The target is the Nitrosopumilus output domain-containing protein from the TACK group, or possibly one domain of it.

Target sequence: MENYTVKRALVAVIIERTLNEFGKAEYREVENRLESEYGIYFTDCLENPEYFKRVIQDIYGNAHKQILEKINDYLGELREQKDYSDFIKILEHTN

Starting antibody Fv, numbered sequentially along each chain: VH: QVQLVESGGGVVKPGGSLRVSCVVSGFTFSSYLMHWVRQAPGKGLEWVSSIAIFGDLKNYAESVKGRFTISRDNAKNSLYLQMNSLRAEDTAVYYCARYQELKNGVFVMDPWGQGTLVTVSS VL: QAVVTQPPSVSGAPGQRVIISCTGSGSSIFARAKVHWYQQLPGTAPKLLIYGNSYRASGVPDRFSGSKSGTSASLAITGLQAEDEADYYCQSRGDGGTYVFGGGTKLTVL

In silico complex, binder last:
Amino acid sequence: MENYTVKRALVAVIIERTLNEFGKAEYREVENRLESEYGIYFTDCLENPEYFKRVIQDIYGNAHKQILEKINDYLGELREQKDYSDFIKILEHTN
Amino acid sequence: QVQLVESGGGVVKPGGSLRVSCVVSGFTFSSYLMHWVRQAPGKGLEWVSSIAIFGDLKNYAESVKGRFTISRDNAKNSLYLQMNSLRAEDTAVYYCARYQELKNGVFVMDPWGQGTLVTVSS
Amino acid sequence: QAVVTQPPSVSGAPGQRVIISCTGSGSSIFARAKVHWYQQLPGTAPKLLIYGNSYRASGVPDRFSGSKSGTSASLAITGLQAEDEADYYCQSRGDGGTYVFGGGTKLTVL
């Protein structure tokens, strides 16, 4: 059984790795916006996917879809677990 | 000049309700995450709650979760804390504080208001 | 849940150096987080003193300094003065968008 604290850490690492691949300046901006607007960090994104989504949509525009694809790629088979699948479902949902 | 002014404190019986308010001026209220922090008489500081800039994310200390509700009205430069099912251990001075970015992206609670006293007593 | 611990009191004579410790339990969060220090003079609201482990807030003299290593942070005050008599709190983040204060340390100047 995978510990929720471990899942939070894994999602944070995947997000950080993904964002760094798209540019360090934007990575820093996402980090700053999560804290300034929501008081949260990458380690809080698993339980706060809505606010992470809003920040990446605002910063990356249409390119945020490529961010989501890469996060899905890094998650791989872990997406079959409820916590990860719920996270991705919210990120992919259009309002 | 930056000001944060709390109000609405008073005496209330256990099980009662009270709302405290914080009115701000001298900065763009809608750009800042806000906190409530309390201090029981003769005791230390305890973080109570925070609210995101649009009010769409709210967080609470475990000791108040389910009983307290933070809210904001950005048009009125006002922060609120609705306190229900009050207990003796909720007796404290309640401070509001702004969550401000300083150098190198470091965020702090600064400044604080003067506080408003809530007393829960039979 | 994250817990931050401080000694209840420390004391020193004028001109001496004192150190106030701040130790995190559940150390995965505290070890990676920034620590801030607040000074509370009697009858007043807390005021920011040190932020980001070691930066001094505006107007804070350089005899106040902060440091952090692993699960422990420290506030050092050199050249102790009577007006330094106050309560001192460290503050860091908790899990899930929460925040935690240390229990506070009363500094007495002898």
């Amino acid at each position: 059984m995978e510990n929720y604290t471990v899942k939070r850490a894994l999602v944070a690492v995947i997000i950080e790795r993904t964002l760094n691949e798209f540019g360090k300046a934007e990575y820093r901006e996402v980090e700053n916006r999560l804290e300034s607007e929501y008081g949260i960090y990458f380690t809080d994104c698993l339980e706060n996917p809505e606010y992470f989504k809003r920040v990446i949509q605002d910063i990356y525009g249409n390119a945020h879809k490529q961010i989501l694809e890469k996060i899905n790629d890094y998650l791989g088979e872990l997406r079959e677990q409820k916590d990860y699948s719920d996270f991705i479902k919210i990120l992919e949902h259009t309002n | 000049q930056v000001q944060l002014v709390e109000s609405g404190g008073g005496v209330v019986k256990p099980g009662g309700s009270l709302r405290v308010s914080c009115v701000v001026s001298g900065f763009t209220f809608s750009s800042y995450l806000m906190h409530w922090v309390r201090q029981a008489p003769g005791k230390g500081l305890e973080w109570v709650s925070s609210i995101a800039i649009f009010g769409d994310l709210k967080n609470y200390a475990e000791s108040v979760k389910g009983r307290f509700t933070i809210s904001r009205d950005n048009a009125k430069n006002s922060l609120y804390l609705q306190m229900n099912s009050l207990r003796a251990e909720d007796t404290a001075v309640y401070y509001c504080a702004r969550y401000q970015e300083l150098k190198n992206g470091v965020f702090v609670m600064d400044p604080w208001g003067q506080g408003t006293l809530v007393t829960v007593s039979s | 849940q994250a817990v931050v611990t401080q000694p209840p009191s420390v004391s020193g004579a004028p001109g001496q150096r004192v150190i106030i410790s701040c130790t995190g339990s559940g150390s995965s969060i505290f070890a990676r987080a920034k620590v801030h220090w607040y000074q509370q003079l009697p009858g007043t609201a807390p005021k920011l003193l040190i932020y980001g482990n070691s930066y001094r807030a505006s107007g804070v003299p350089d005899r106040f300094s902060g440091s952090k290593s692993g699960t422990s942070a420290s506030l050092a005050i050199t050249g102790l003065q009577a007006e330094d008599e106050a309560d001192y709190y460290c503050q860091s983040r908790g899990d899930g968008g929460t925040y935690v204060f240390g229990g506070g340390t009363k500094l007495t100047v002898l």

All structures and binding effects here are predictions, not experimental findings.

The first trial is heavy D56F, in CDR-H2. The aspartate forms a salt bridge with target R54, packs on target Y51 and hydrogen-bonds to it through the backbone. The predicted effect on binding is strongly unfavorable, and the starting design remains the incumbent. No reliable pose emerges, but phenylalanine cannot pair with the arginine and may be too bulky here.

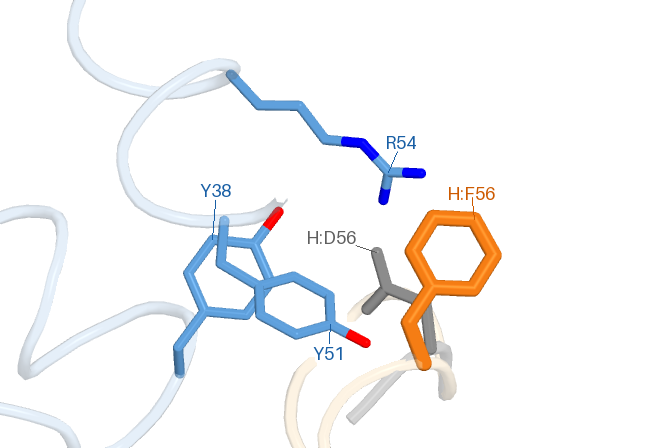
Heavy D56F laid onto the earlier pose near target Y38, Y51 and R54, with the old side chain gray, the new one orange and target residues blue. In every panel, a dashed line is a polar contact in that particular model; a bond that most other predictions lack is treated as absent in the text.

Next come heavy F107Y and light G97P. The CDR-H3 phenylalanine rests on target E35 and S36, while the CDR-L3 glycine grazes target G39 and D44. Introducing both leaves predicted affinity about the same, and neither is kept. The tyrosine adds a hydrogen bond to target N32 and the proline packs on target I40 and D44, but heavy E101 loses its own bond to N32. Gains and losses may cancel.

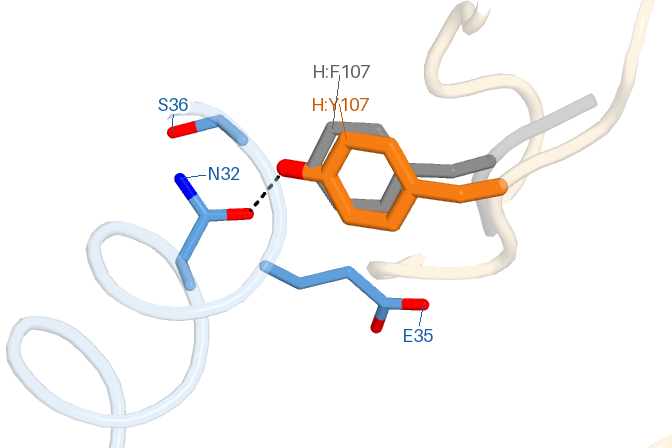
Heavy F107Y with target N32, E35 and S36.

Heavy A52M is paired with light G96V. The alanine sits against target Y38, and the glycine only brushes target R8, D44 and E47. In this variant the modelled hold on the target is far weaker, with no dependable pose. Both mutations add bulk, so crowding is plausible, but neither can be singled out.

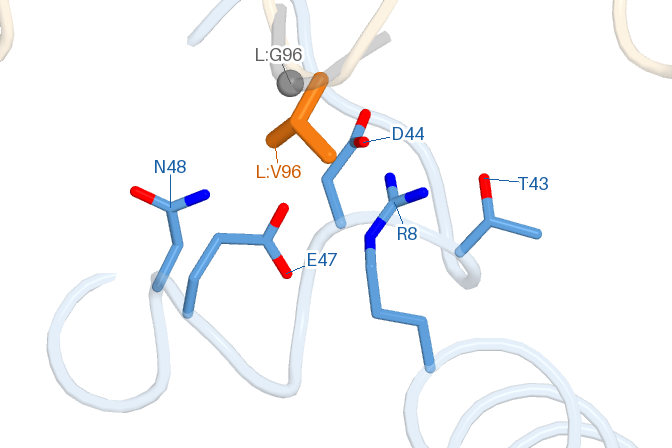
Light G96V laid onto the earlier pose near target R8, T43, D44, E47 and N48.

Heavy F107N and light R93T replace the ring on target E35 and S36 and an arginine that packs on target Y41 and hydrogen-bonds to target T43. The model expects binding to fall. The asparagine keeps its neighbors and adds a hydrogen bond to E35, but the threonine hardly reaches Y41. One polar contact probably cannot repay the shrinking of two large side chains.

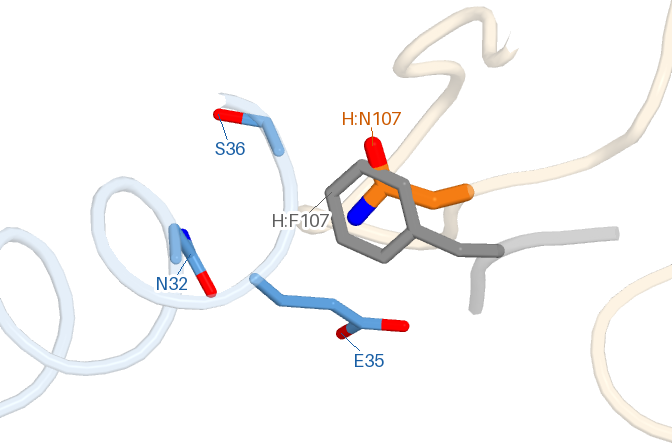
Heavy F107N with target N32, E35 and S36.

Heavy I53G removes a CDR-H2 side chain that packs on target E37, at a residue whose backbone also hydrogen-bonds to that of E37. The computed verdict is severe impairment, and the complex cannot be placed with confidence. Glycine could make the same backbone bond, so the branched isoleucine probably supplies packing and holds the loop in shape.

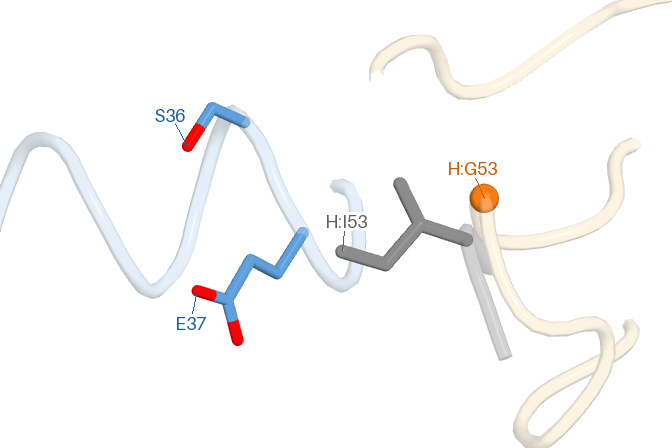
Heavy I53G with target S36 and E37.

The following trial combines heavy Y99H with light D95E. The tyrosine packs on and hydrogen-bonds to target E35, while the aspartate has little contact with target R8. The complex is predicted to form about as readily, and the incumbent stays. Histidine nearly lets go of E35, whereas the longer glutamate makes a salt bridge with R8, perhaps an even trade.

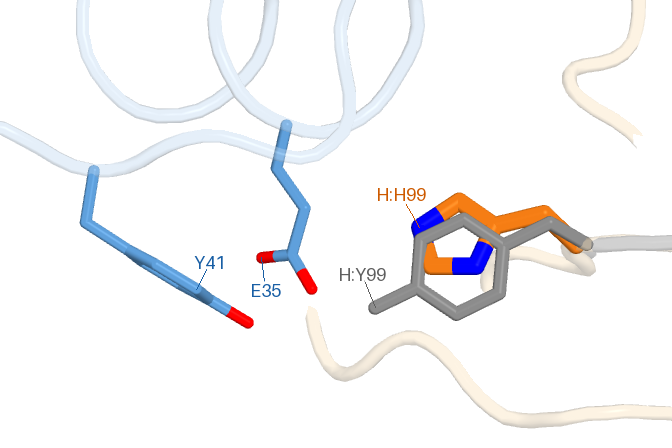
Heavy Y99H with target E35 and Y41.

Light G96F changes only the glycine that skims target R8, D44 and E47. The predicted call is favorable, and this becomes the incumbent. The ring packs on target Y4, R8 and E47, apparently covering helical surface that glycine leaves bare. Arginine and glutamate both have aliphatic stems on which a flat ring can lie.

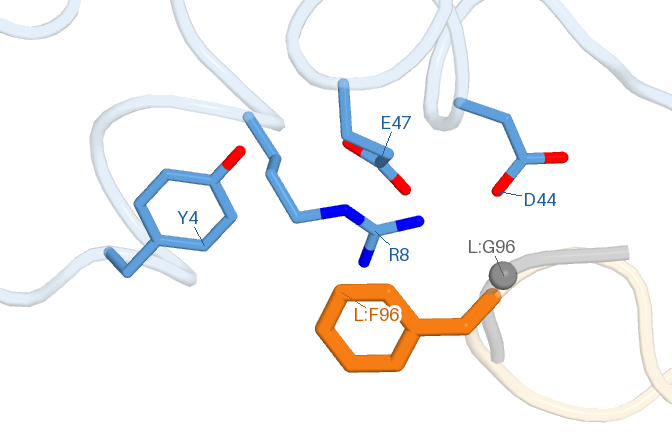
Light G96F with target Y4, R8, D44 and E47.

Heavy F54R arrives with heavy E101K. The phenylalanine makes only glancing contact with target R54, and the glutamate hydrogen-bonds to target N32. Together they raise predicted affinity, and both are carried forward. The new arginine forms a salt bridge with target E37 and a hydrogen bond to target Y38, which seem to outweigh the nearby positive charges of target R33 and R54. The lysine keeps the N32 bond and may suit the acidic surroundings, though its share is not isolated.

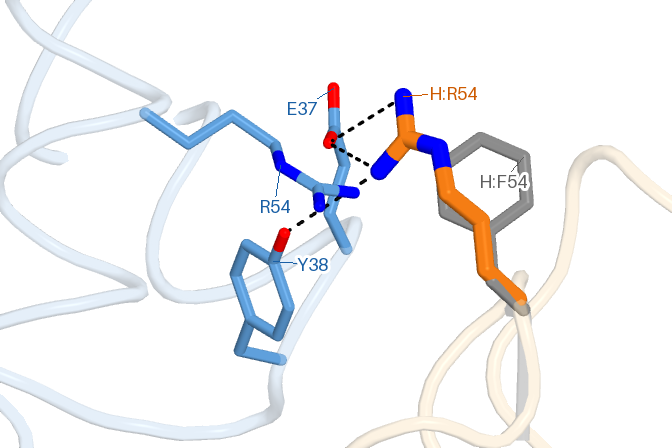
Heavy F54R with target E37, Y38 and R54.

Heavy R54Q then alters the arginine that engages target E37 and Y38. The predicted hold is weaker, so the arginine stays. Glutamine, shorter and neutral, finds no lasting contact, which suggests that reach and positive charge both count here.

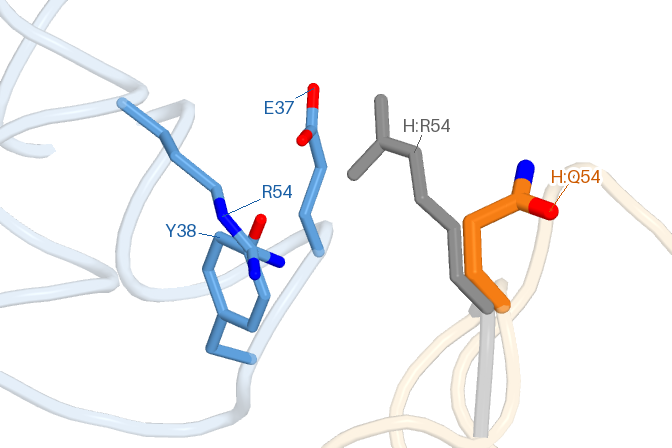
Heavy R54Q with target E37, Y38 and R54.

Heavy I53K and light F96P replace the isoleucine on target E37 and the ring on target Y4, R8 and E47, whose backbone also bonds to target D44. The model expects binding to fall sharply. Lysine gains a salt bridge with E37 but loses the backbone bond, while proline gives up the ring's packing and has no amide hydrogen to offer D44. Damage at both sites is likely.

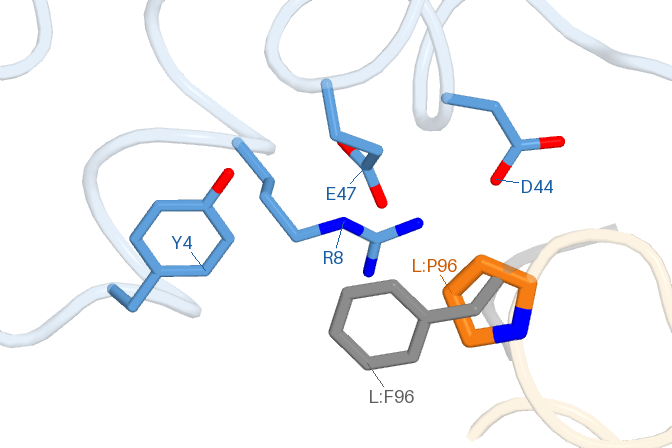
Light F96P with target Y4, R8, D44 and E47.

Heavy R54N is tried with light R93K. The heavy-chain arginine binds target E37 and Y38, and the light-chain one lies on target Y41. The predicted verdict is impairment. Lysine preserves the Y41 packing, but asparagine makes no stable contact. By analogy with glutamine, heavy position 54 is the likelier cause.

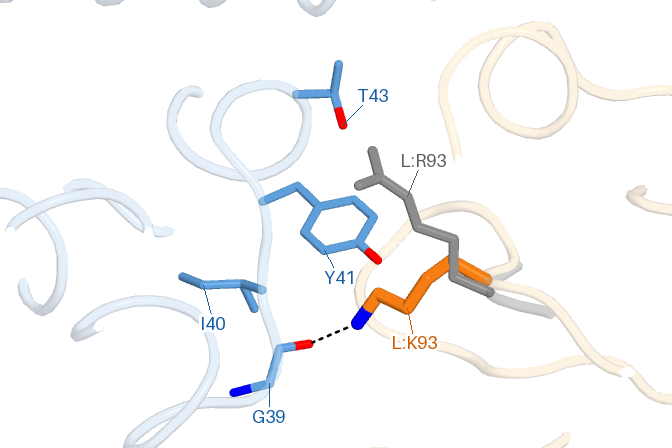
Light R93K with target G39, I40, Y41 and T43.

Heavy F107G strips away the ring, which in this incumbent covers target N32, E35 and S36. The complex is expected to form less readily. Glycine scarcely meets E35, and although heavy K101 picks up a salt bridge to it and packs on S36, that apparently does not replace a broad aromatic face against the helix.

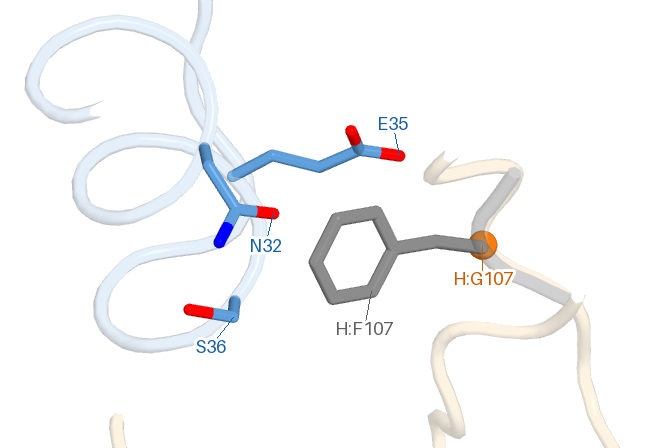
Heavy F107G with target N32, E35 and S36.

Light Y99R changes a CDR-L3 tyrosine that hydrogen-bonds to the backbone of target G39. The computed effect is favorable, giving a new incumbent. Arginine keeps that bond and also packs on target Y41, while heavy L57 gains contact with target I40 and light I29 with target T43. The flexible donor may let both chains settle closer around this target loop.

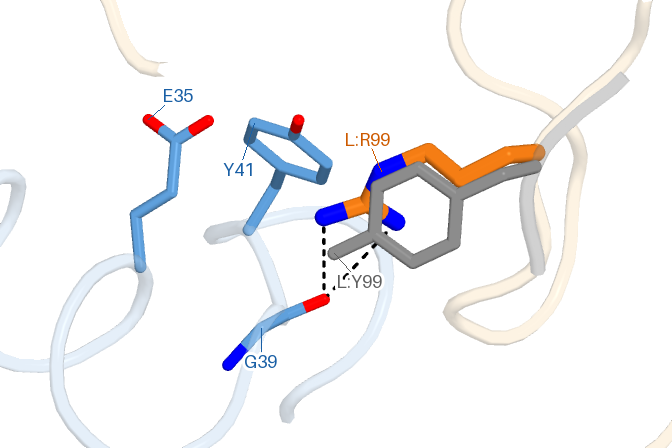
Light Y99R with target E35, G39 and Y41.

Light F96Y adds a hydroxyl to the ring lying on target Y4, R8 and E47. Predicted affinity is essentially unchanged, and phenylalanine is retained. The packing and the backbone bond to target D44 persist, and the hydroxyl finds no partner on the target, so the ring itself seems to do the work.

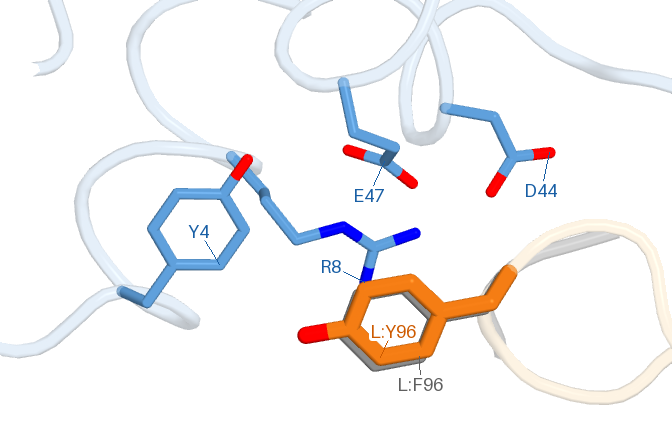
Light F96Y with target Y4, R8, D44 and E47.

Heavy I53K now comes alone, replacing the isoleucine that packs on target E37 and pairs with its backbone. The modelled hold is weaker. Again a salt bridge to E37 appears and the backbone bond goes, evidently a poor exchange. The drop is smaller than with light F96P included, suggesting that the proline carried its own cost, although the incumbents differ.

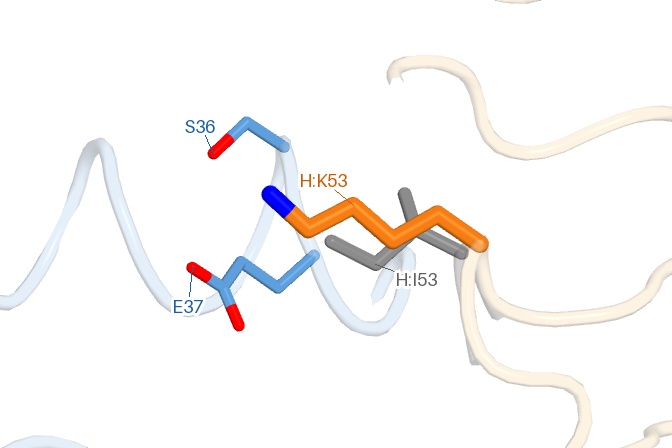
Heavy I53K with target S36 and E37.

Heavy A52G and heavy D56G trim the alanine on target Y38 and the aspartate that engages target Y51 and R54. The model expects binding to fall. The backbone bond to Y51 survives, but the salt bridge and both residues' packing are gone. Two added glycines may also loosen CDR-H2, and their separate costs are unknown.

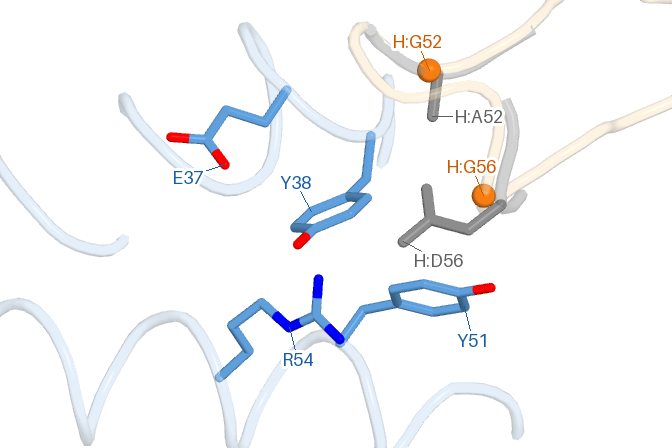
Heavy D56G and A52G with target E37, Y38, Y51 and R54.

Heavy Y99R changes the CDR-H3 tyrosine, which now hydrogen-bonds to target E35 and Y41 and packs on E35. The predicted verdict is impairment. Arginine retains contact with both and makes a salt bridge with E35, yet light R99 loses its packing on Y41, and light I29 and G97 lose target T43 and D44, respectively. Two arginines converging on Y41 may crowd or repel each other.

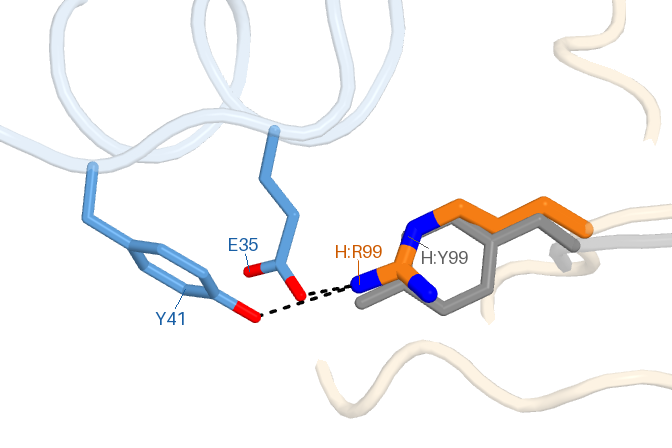
Heavy Y99R with target E35 and Y41.

Heavy I53F and light R32G replace the isoleucine on target E37 and a CDR-L1 arginine that forms a salt bridge with target E16. The complex is predicted to form less readily. Phenylalanine keeps both the packing and the backbone bond, whereas glycine loses touch with the target. The missing salt bridge is the visible explanation, but a cost from the larger ring cannot be excluded.

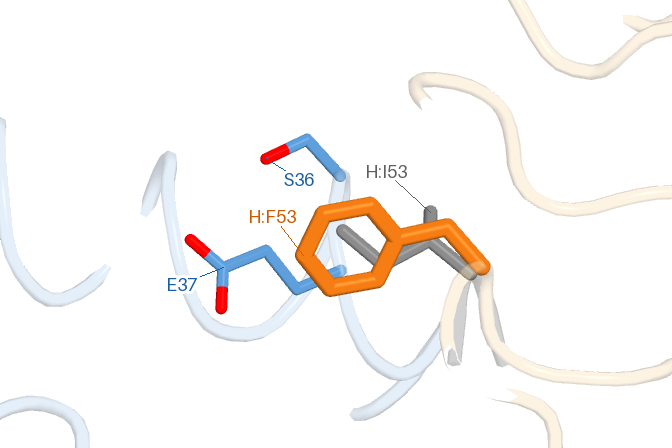
Heavy I53F with target S36 and E37.

The best design is therefore the incumbent carrying heavy F54R and E101K with light G96F and Y99R. It is predicted to bind far better than the start, with a confidently modelled interface.

Final sequence: VH: QVQLVESGGGVVKPGGSLRVSCVVSGFTFSSYLMHWVRQAPGKGLEWVSSIAIRGDLKNYAESVKGRFTISRDNAKNSLYLQMNSLRAEDTAVYYCARYQKLKNGVFVMDPWGQGTLVTVSS VL: QAVVTQPPSVSGAPGQRVIISCTGSGSSIFARAKVHWYQQLPGTAPKLLIYGNSYRASGVPDRFSGSKSGTSASLAITGLQAEDEADYYCQSRGDFGTRVFGGGTKLTVL

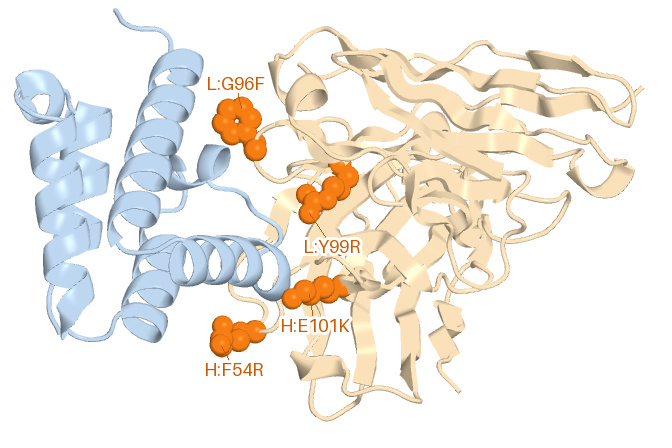
The final complex, with the target pale blue, the binder pale orange and side chains that differ from the start as orange spheres.

The predictions favor a binder that grips the target from N32 through Y41, with support on either side. In CDR-H2, that means small heavy A52 against target Y38, heavy I53 preserving the backbone bond to target E37, a long cation at heavy 54 reaching E37, and acidic heavy D56 facing target R54. Heavy L33 and L57 add hydrophobic packing on Y38. In CDR-H3, they favor an aromatic at heavy 107 over target E35 and S36, with heavy Y99 bonding to E35 and heavy K101 to target N32.

On the light chain, the predictions favor phenylalanine or tyrosine at 96 against target Y4, R8 and E47, and arginine at 99 on target G39 and Y41. Light R93 on Y41 and light R32 opposite target E16 are probably worth keeping. They argue against glycine at heavy 53 or 107, a bulky hydrophobe at heavy 56, short neutral amides at heavy 54 and probably proline at light 96. Nor do they reward every salt bridge: those gained at heavy 53 and 99 come with lost contacts and weaker predicted binding.